The target is muconolactone delta-isomerase from Actinomycetes.

Target sequence: MREFLVEITTSVPEGTSQDEIEERRAAEAVRARELAAAGHLARLWRPVGEKRSIGVWRAADERELHEKVLDTLPLRPWMTARVTALEPHPNDPGPA

Starting nanobody (VHH), numbered sequentially along the chain rather than by an antibody scheme: EVQLVESGGGLVQAGGSLRLSCVASGITVGTSFLAWYRQPPGNERDWVATIGRSFTDYADSVKGRFTVSRDNAKNTLYLQMNSLEPEDTATYYCWDLMRKIWGQGTLVTVSS

Backbone model:
């Protein structure tokens, strides 16, 4: 699989009930764990002091990343995603 | 013990409709996070739809044609499939997201 840097900002629409917000977030956590176990989500961070995420995701190509991975996230309707395809850097120290 | 049992699959012509059922035991369908997945012959399982207590989401490929619903009195999840296409041919599975339990699947064959 190829690696992608994915930056996600989530914007909850006005008028969304607190119940829907909480339910989608709980389902998101479960779905993210499933994707991690399947090898699609490698790392996930939050920039200090910001309410967005940065992560390393894996898929065969960018189409699969969207259609079979990101679009399956319960928060997807509220997400804006920026995707950057990655390749190894010559100075990459590799996994620990 | 949690069990999910799918039924309602069969042979249907393109353009036709079919309703699948997923009967649950050991959980309450009305408060669970459930999903439909499908596995086309020789392929991986693809997400179809997710239903929670307060939301329902669909894969783009089925939006407008498929509808998920439930009957709490029968503890049953439904998938209504309309305007079926040969590409919808697959074994359909019910999935409990929180408990990570799959049903046994029900085969849908859409002929042209």
């Amino acid at each position: 699989m190829r690696e992608f840097l994915v930056e996600i900002t989530t914007s909850v629409p006005e008028g969304t009930s607190q119940d829907e917000i909480e339910e989608r977030r709980a389902a998101e956590a479960v779905r993210a764990r499933e994707l991690a176990a399947a090898g699609h989500l490698a790392r996930l961070w939050r920039p200090v002091g910001e309410k967005r995420s940065i992560g390393v995701w894996r898929a065969a190509d960018e189409r699969e990343l969207h259609e079979k991975v990101l679009d399956t996230l319960p928060l997807r309707p509220w997400m804006t995603a920026r995707v950057t395809a990655l390749e190894p850097h010559p100075n990459d120290p590799g996994p620990a | 013990e949690v069990q999910l049992v799918e039924s309602g699959g069969g042979l249907v012509q393109a353009g036709g409709s079919l309703r699948l059922s997923c009967v649950a035991s050991g959980i309450t369908v009305g408060t669970s996070f459930l999903a439909w997945y499908r596995q086309p012959p020789g392929n991986e399982r693809d997400w179809v739809a997710t239903i929670g207590r307060s939301f329902t989401d669909y894969a783009d490929s089925v939006k407008g044609r498929f509808t998920v619903s439930r009957d709490n009195a029968k503890n049953t999840l439904y998938l209504q499939m309309n305007s079926l296409e040969p590409e919808d041919t697959a074994t359909y599975y019910c999935w409990d997201l929180m408990r990570k339990i799959w049903g046994q699947g029900t085969l849908v064959t859409v002929s042209s």

All structures and binding changes described here are computed predictions, and none is confirmed by measurement.

The first candidate carries Asp57Ser in the binder's CDR2, and its predicted affinity for the target decreases. Asp57 forms a salt bridge with target Arg24, whereas the serine variant cannot be placed on the target with confidence. Serine is short and neutral, so it probably gives up the charge pair without reaching anything else. The starting design remains the current lead.

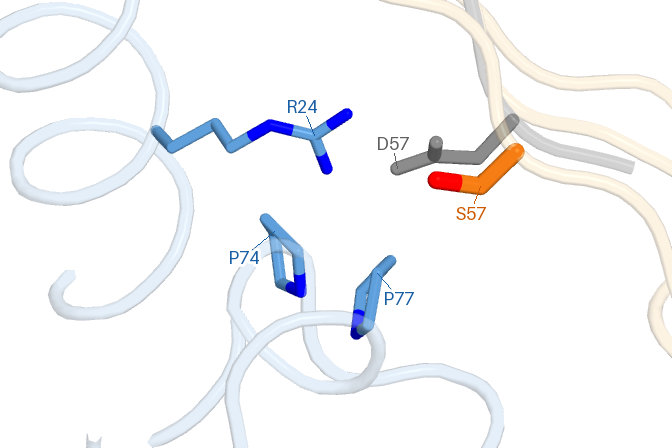
Asp57Ser beside target Arg24, Pro74 and Pro77, with the old side chain in gray, the new one in orange and target residues in blue. The close-ups each come from a single predicted structure, whose polar contacts are dashed; the text follows the consensus of the predictions, so the two can differ.

Phe55Leu, also in CDR2, is predicted to yield a much looser binder. The phenylalanine ring lies against Glu23 and Arg24 on a target helix. Leucine is still hydrophobic but lacks that broad, flat face, which may be why the variant has no reliable binding pose.

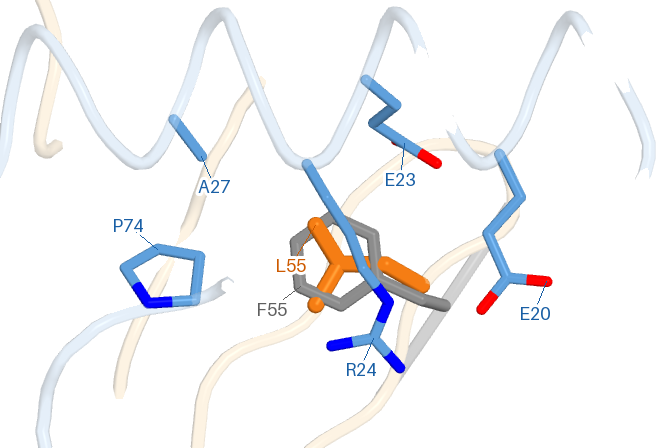
Phe55Leu with target Glu20, Glu23, Arg24, Ala27 and Pro74.

After Gly52Arg in CDR2, the modelled interface is plausibly much less stable. Gly52 only grazes target Glu23. An arginine could in principle pair with that acid, but no dependable pose emerges. There may be too little room for a long side chain, or the loop may need glycine's backbone freedom.

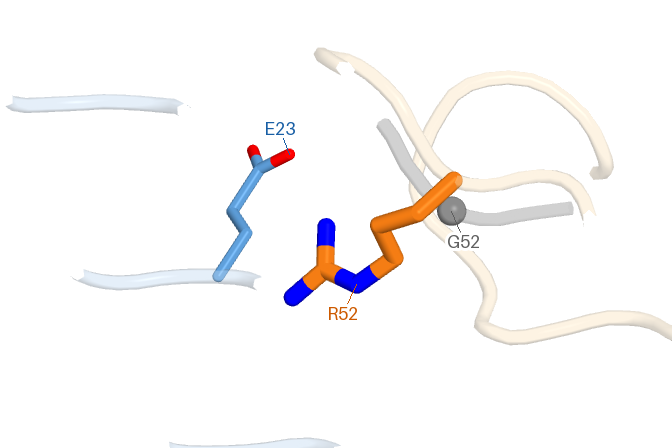
Gly52Arg next to target Glu23.

If you make Asp57Phe in this binder, predicted binding goes up. The salt bridge to target Arg24 is lost, and the new ring rests against target Thr72, Leu73 and Pro74, where a helix runs into a loop. Binder Phe55 also gains contact with Ala27 and Pro74. The added nonpolar contact seems to outweigh the lost charge pair, and this candidate becomes the current lead.

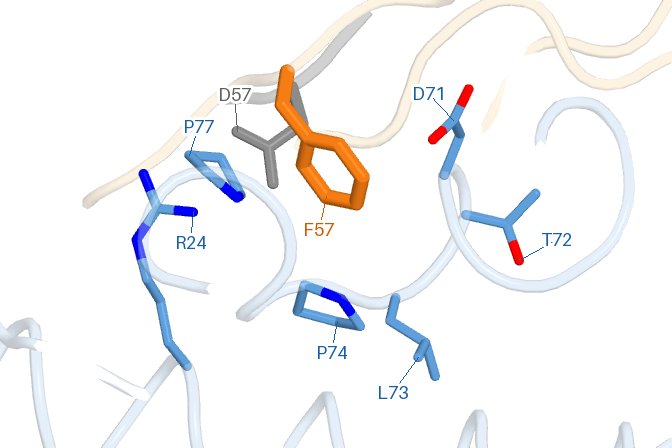
Asp57Phe with target Arg24, Thr72, Leu73 and Pro74.

In simulations of the complex, the Phe33Val variant is predicted to bind far more favorably than the current lead. In that lead, Phe33 of CDR1 touches target Glu23, Ala26 and Ala27. Valine keeps only Ala27, but Leu97 in the binder's CDR3 now meets target Val30 and Arg31. The bulky ring may have been holding the binder off the helix, with the smaller side chain letting CDR3 settle. The current lead now carries both Phe33Val and Asp57Phe.

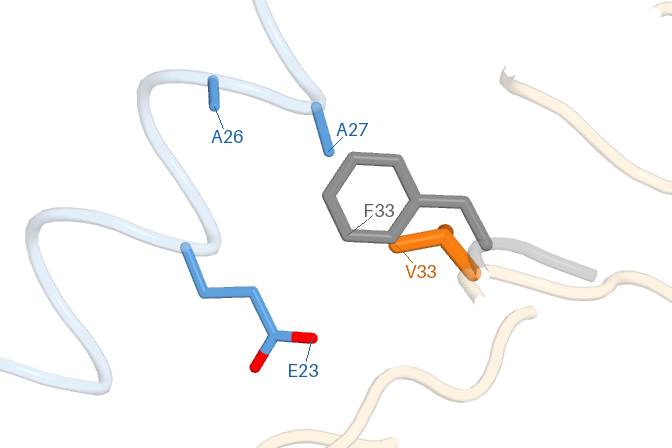
Phe33Val facing target Glu23, Ala26 and Ala27.

The predicted affinity of the Trp95Arg variant, edited in CDR3, decreases sharply. Trp95 makes only marginal contact with target Glu34, and arginine forms a salt bridge with it. Elsewhere, binder Val33 gains contact with Glu23 and Met98 with Ala26, but Phe55 loses Pro74 and Leu97 loses Val30 and Arg31. Binder Lys100 also ends up near the like-charged target Arg33. The new salt bridge apparently cannot pay for this disturbance.

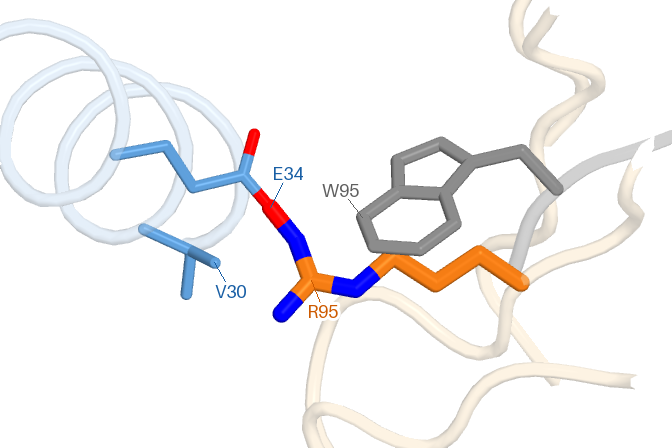
Trp95Arg near target Val30 and Glu34.

Lys100Tyr, another CDR3 edit, is predicted to yield a looser binder. Lysine brushes target Val30 and Glu34, while tyrosine sits against Glu34. The contacts do not clearly explain the decline, though removing a positive charge near an acid may contribute.

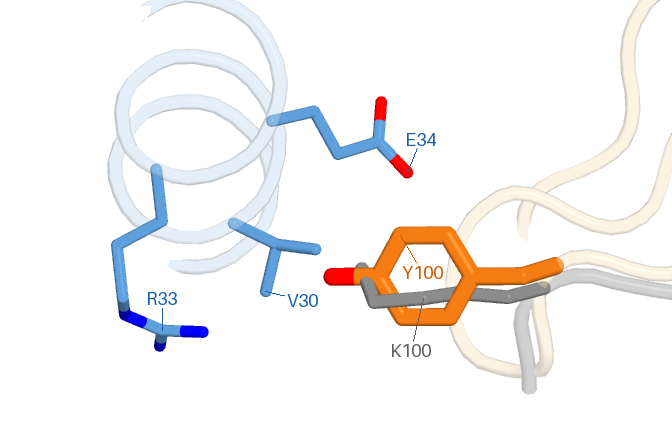
Lys100Tyr with target Val30, Arg33 and Glu34.

With Arg53Gly in CDR2, the computed interface is plausibly far less stable. Arg53 forms a salt bridge with target Asp19, lies along Glu23 and hydrogen-bonds to Glu23 through its backbone. Glycine retains just the backbone bond. A long, positive side chain suits this acidic stretch of helix, and glycine offers neither charge nor surface.

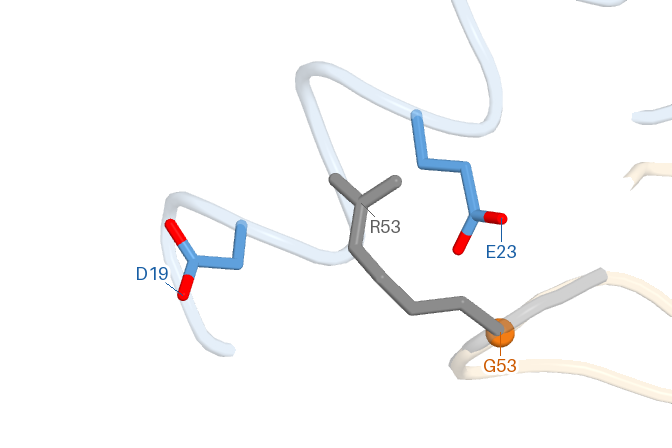
Arg53Gly beside target Asp19 and Glu23.

Make Arg53Val instead, and predicted binding goes down. Valine keeps the backbone hydrogen bond and the side-chain contact with target Glu23, but cannot form the salt bridge to Asp19. The drop is smaller than with glycine, which suggests that both the bulk and the charge of arginine contribute.

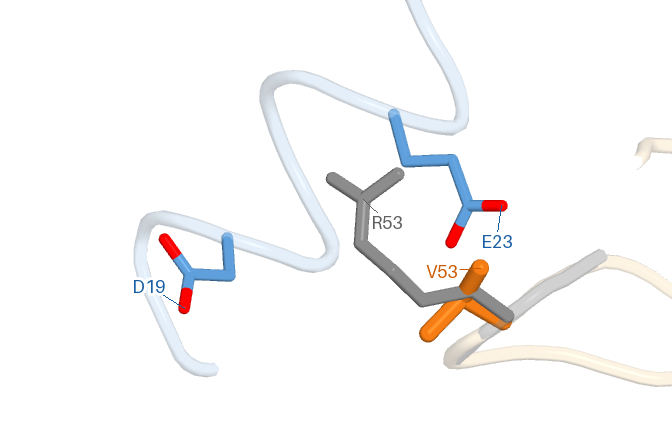
Arg53Val beside target Asp19 and Glu23.

In simulations, the Ser54Arg variant is predicted to bind less favorably than the current lead. Ser54, in CDR2, touches target Glu20 and hydrogen-bonds to Glu23 through both its backbone and its hydroxyl. Arginine keeps the backbone bond and the Glu20 contact and adds a salt bridge to Asp19, but loses the hydroxyl's bond. Since binder Arg53 already pairs with Asp19, a second arginine may add little while crowding the first.

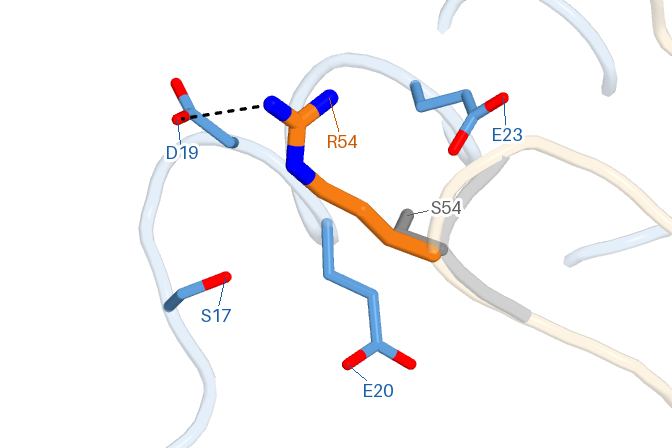
Ser54Arg with target Ser17, Asp19, Glu20 and Glu23.

Phe55Leu is tried again, now alongside Val33 and Phe57, and predicted affinity decreases steeply. In the current lead, Phe55 reaches from target Glu23 and Arg24 across to Pro74. The leucine variant again lacks a trustworthy pose, so the edits carried forward do not appear to relieve the need for this ring.

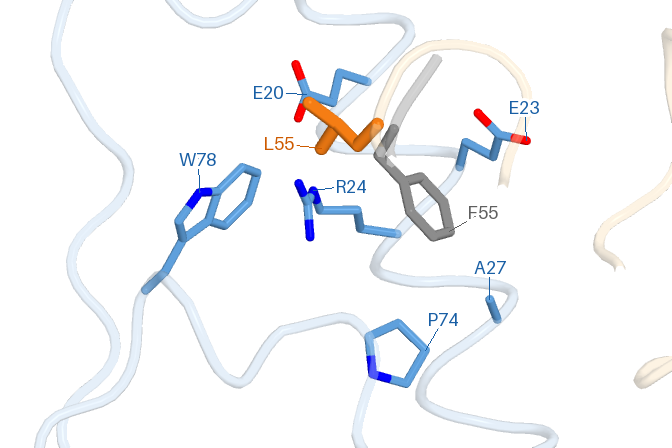
Phe55Leu, with the variant laid onto the earlier design's pose, among target Glu23, Arg24, Pro74 and Trp78.

Ser54Asp is expected to yield a much looser binder. Serine's contacts with target Glu20 and Glu23 give way to a salt bridge with Arg24, and the whole pose shifts. In the binder's framework, Asp46 loses its salt bridge to target Lys68, and Trp47 leaves Asp71 and Thr72 for Glu34. Binder Arg53 gains a salt bridge to Glu20. A negative charge placed among the target's acids is probably repelled, pushing the binder into a less favorable position.

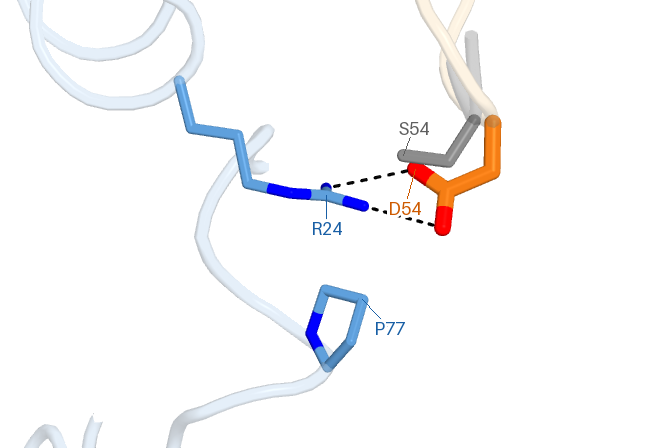
Ser54Asp, with the old binder laid onto the new pose, near target Arg24 and Pro77.

The predicted interface after Phe55Val is plausibly much less stable. Where phenylalanine contacts target Glu23, Arg24 and Pro74, valine leaves the binder's placement uncertain. It is shorter even than leucine and is unlikely to span the gap between helix and loop.

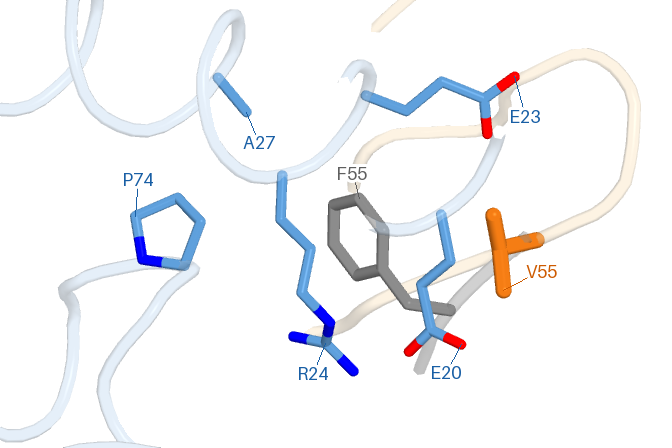
Phe55Val with target Glu20, Glu23, Arg24, Ala27 and Pro74.

If you make Leu97Tyr in CDR3, computed binding goes down a long way. Leu97 fits against target Ala27, Val30 and Arg31. Tyrosine keeps Val30 and Arg31 but loses Ala27. Its long, rigid ring probably cannot nestle against the helix as leucine does, although that lost contact alone may not explain so large a drop.

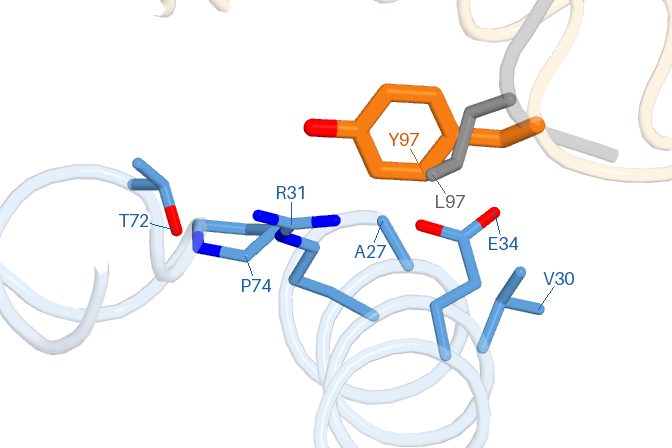
Leu97Tyr with target Ala27, Val30, Arg31 and Glu34.

In the modelled complex, the Phe55Gln variant is predicted to bind far less favorably than the current lead. Glutamine could offer hydrogen bonds to target Glu23 or Arg24, but it removes the ring that lies against them and Pro74, and no convincing pose is found. Together with the leucine and valine results, this suggests that the site needs a large aromatic surface.

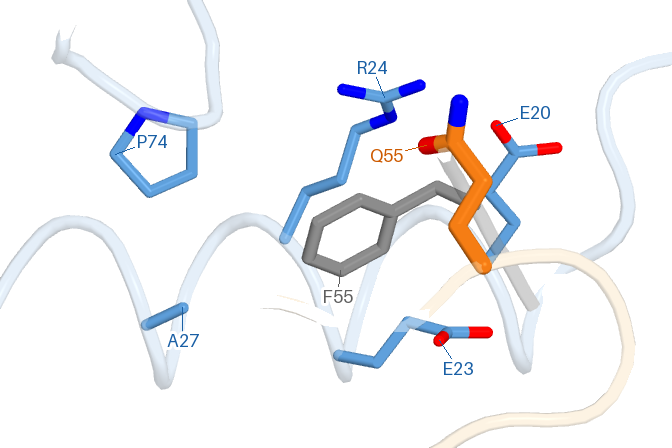
Phe55Gln with target Glu20, Glu23, Arg24, Ala27 and Pro74.

The Phe57Asn variant's predicted affinity for the target increases. Phenylalanine rests against target Thr72, Leu73 and Pro74. Asparagine instead hydrogen-bonds to Arg24 and to the backbone of Pro74, and touches Pro77. Its amide can both accept and donate hydrogen bonds, which likely lets it link the helix to the loop. The original aspartate cannot donate to a backbone carbonyl, and serine is probably too short to reach across. This candidate becomes the current lead, keeping Val33.

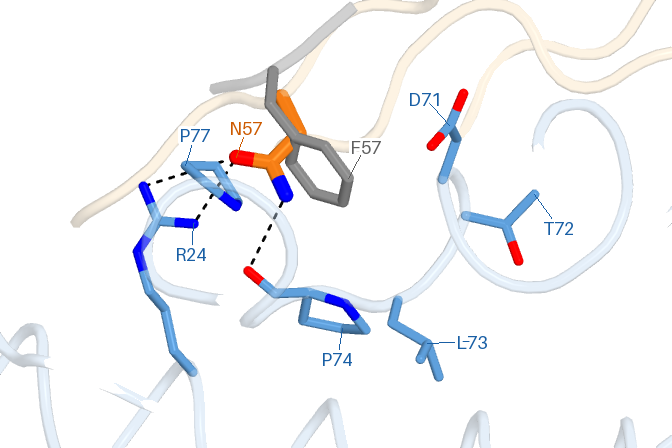
Phe57Asn with target Arg24, Thr72, Leu73, Pro74 and Pro77.

Leu97Ile is predicted to yield a looser binder than this lead. Of leucine's contacts with target Ala27, Val30 and Arg31, isoleucine keeps only Val30. The two side chains are the same size, but isoleucine branches closer to the backbone. As with tyrosine, shape seems to matter here beyond hydrophobicity.

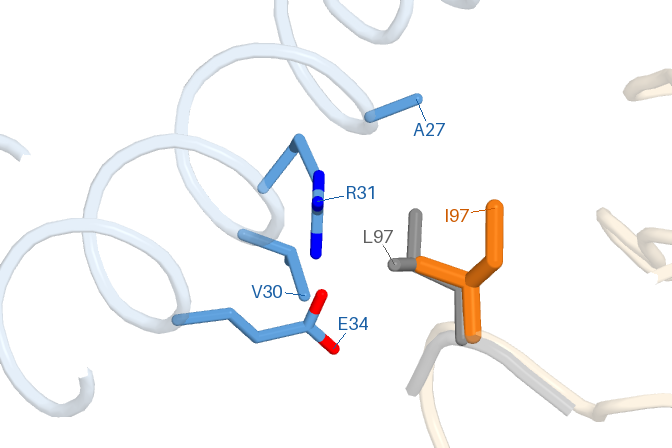
Leu97Ile with target Ala27, Val30, Arg31 and Glu34.

After Ser54Leu, the modelled interface is plausibly about as stable as before. Leucine lies against target Asp19 and Glu20 and keeps the backbone hydrogen bond to Glu23, but serine's hydroxyl bond is gone. Binder Arg53 also loses its salt bridges to Asp19 and Glu23, along with its close fit against Glu23. The added surface may roughly offset these losses. The edit is not carried forward.

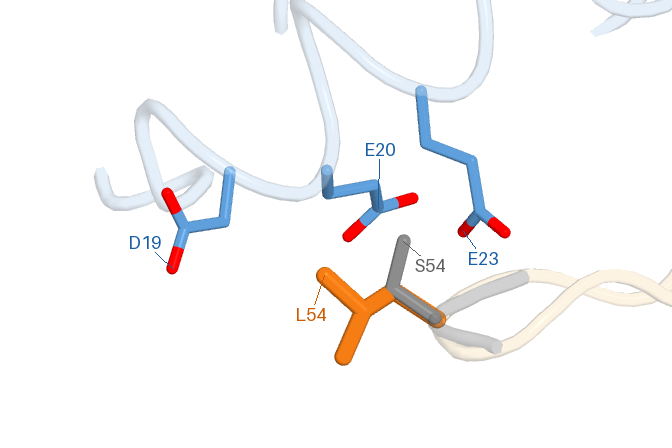
Ser54Leu beside target Asp19, Glu20 and Glu23.

The best design overall carries Phe33Val and Asp57Asn, the latter reached by way of phenylalanine. It is predicted to bind far more favorably than the starting nanobody, and its interface is modelled with confidence.

Final sequence: EVQLVESGGGLVQAGGSLRLSCVASGITVGTSVLAWYRQPPGNERDWVATIGRSFTNYADSVKGRFTVSRDNAKNTLYLQMNSLEPEDTATYYCWDLMRKIWGQGTLVTVSS

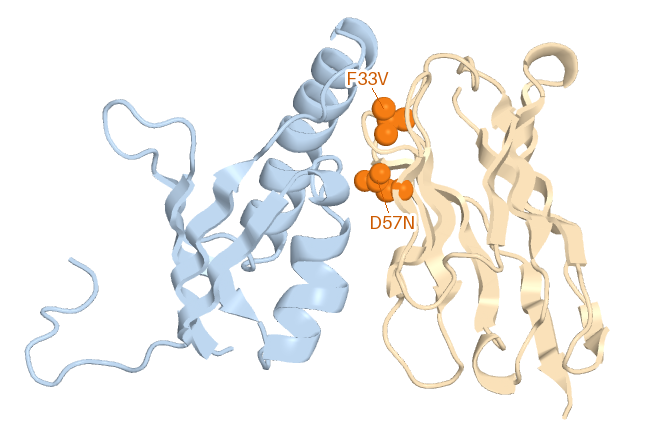
The whole final complex, with the target in pale blue, the binder in pale orange and the side chains that differ from the start as orange spheres.

The predictions favor a binder that lies along the target helix from Asp19 to Glu34 and reaches over to the loop at Pro74, with CDR2 carrying much of the interface. Binder position 55 is best kept as phenylalanine, against target Glu20, Glu23, Arg24 and Pro74. At position 57, asparagine's hydrogen bonds to Arg24 and the Pro74 backbone are preferred over an aromatic ring, which is in turn preferred over aspartate or serine. Position 53 favors arginine, facing Asp19 and Glu23. Position 54 accepts neutral serine or leucine but neither of the charged residues tried, and position 52 favors glycine over arginine.

Farther along the helix, the models prefer a small hydrophobic valine at binder position 33 and leucine at 97, which covers target Ala27, Val30 and Arg31 while Met98 also touches Val30. Binder Trp95 and Lys100 are better left in place despite their light contact. In the framework, Glu44 and Asp46 pair with target Lys68, and Trp47 rests against Asp71 and Thr72. Binder Glu44 and Asp60 also sit near the like-charged target Glu64 and Asp71, respectively, but no candidate tests these framework positions.

The predictions argue against removing the ring at 55, adding bulk at 33 or 52, reshaping Leu97, or placing an acid at 54. They also caution against judging an edit by a new salt bridge alone: Trp95Arg, Ser54Arg and Ser54Asp each form one, and each is predicted to weaken binding.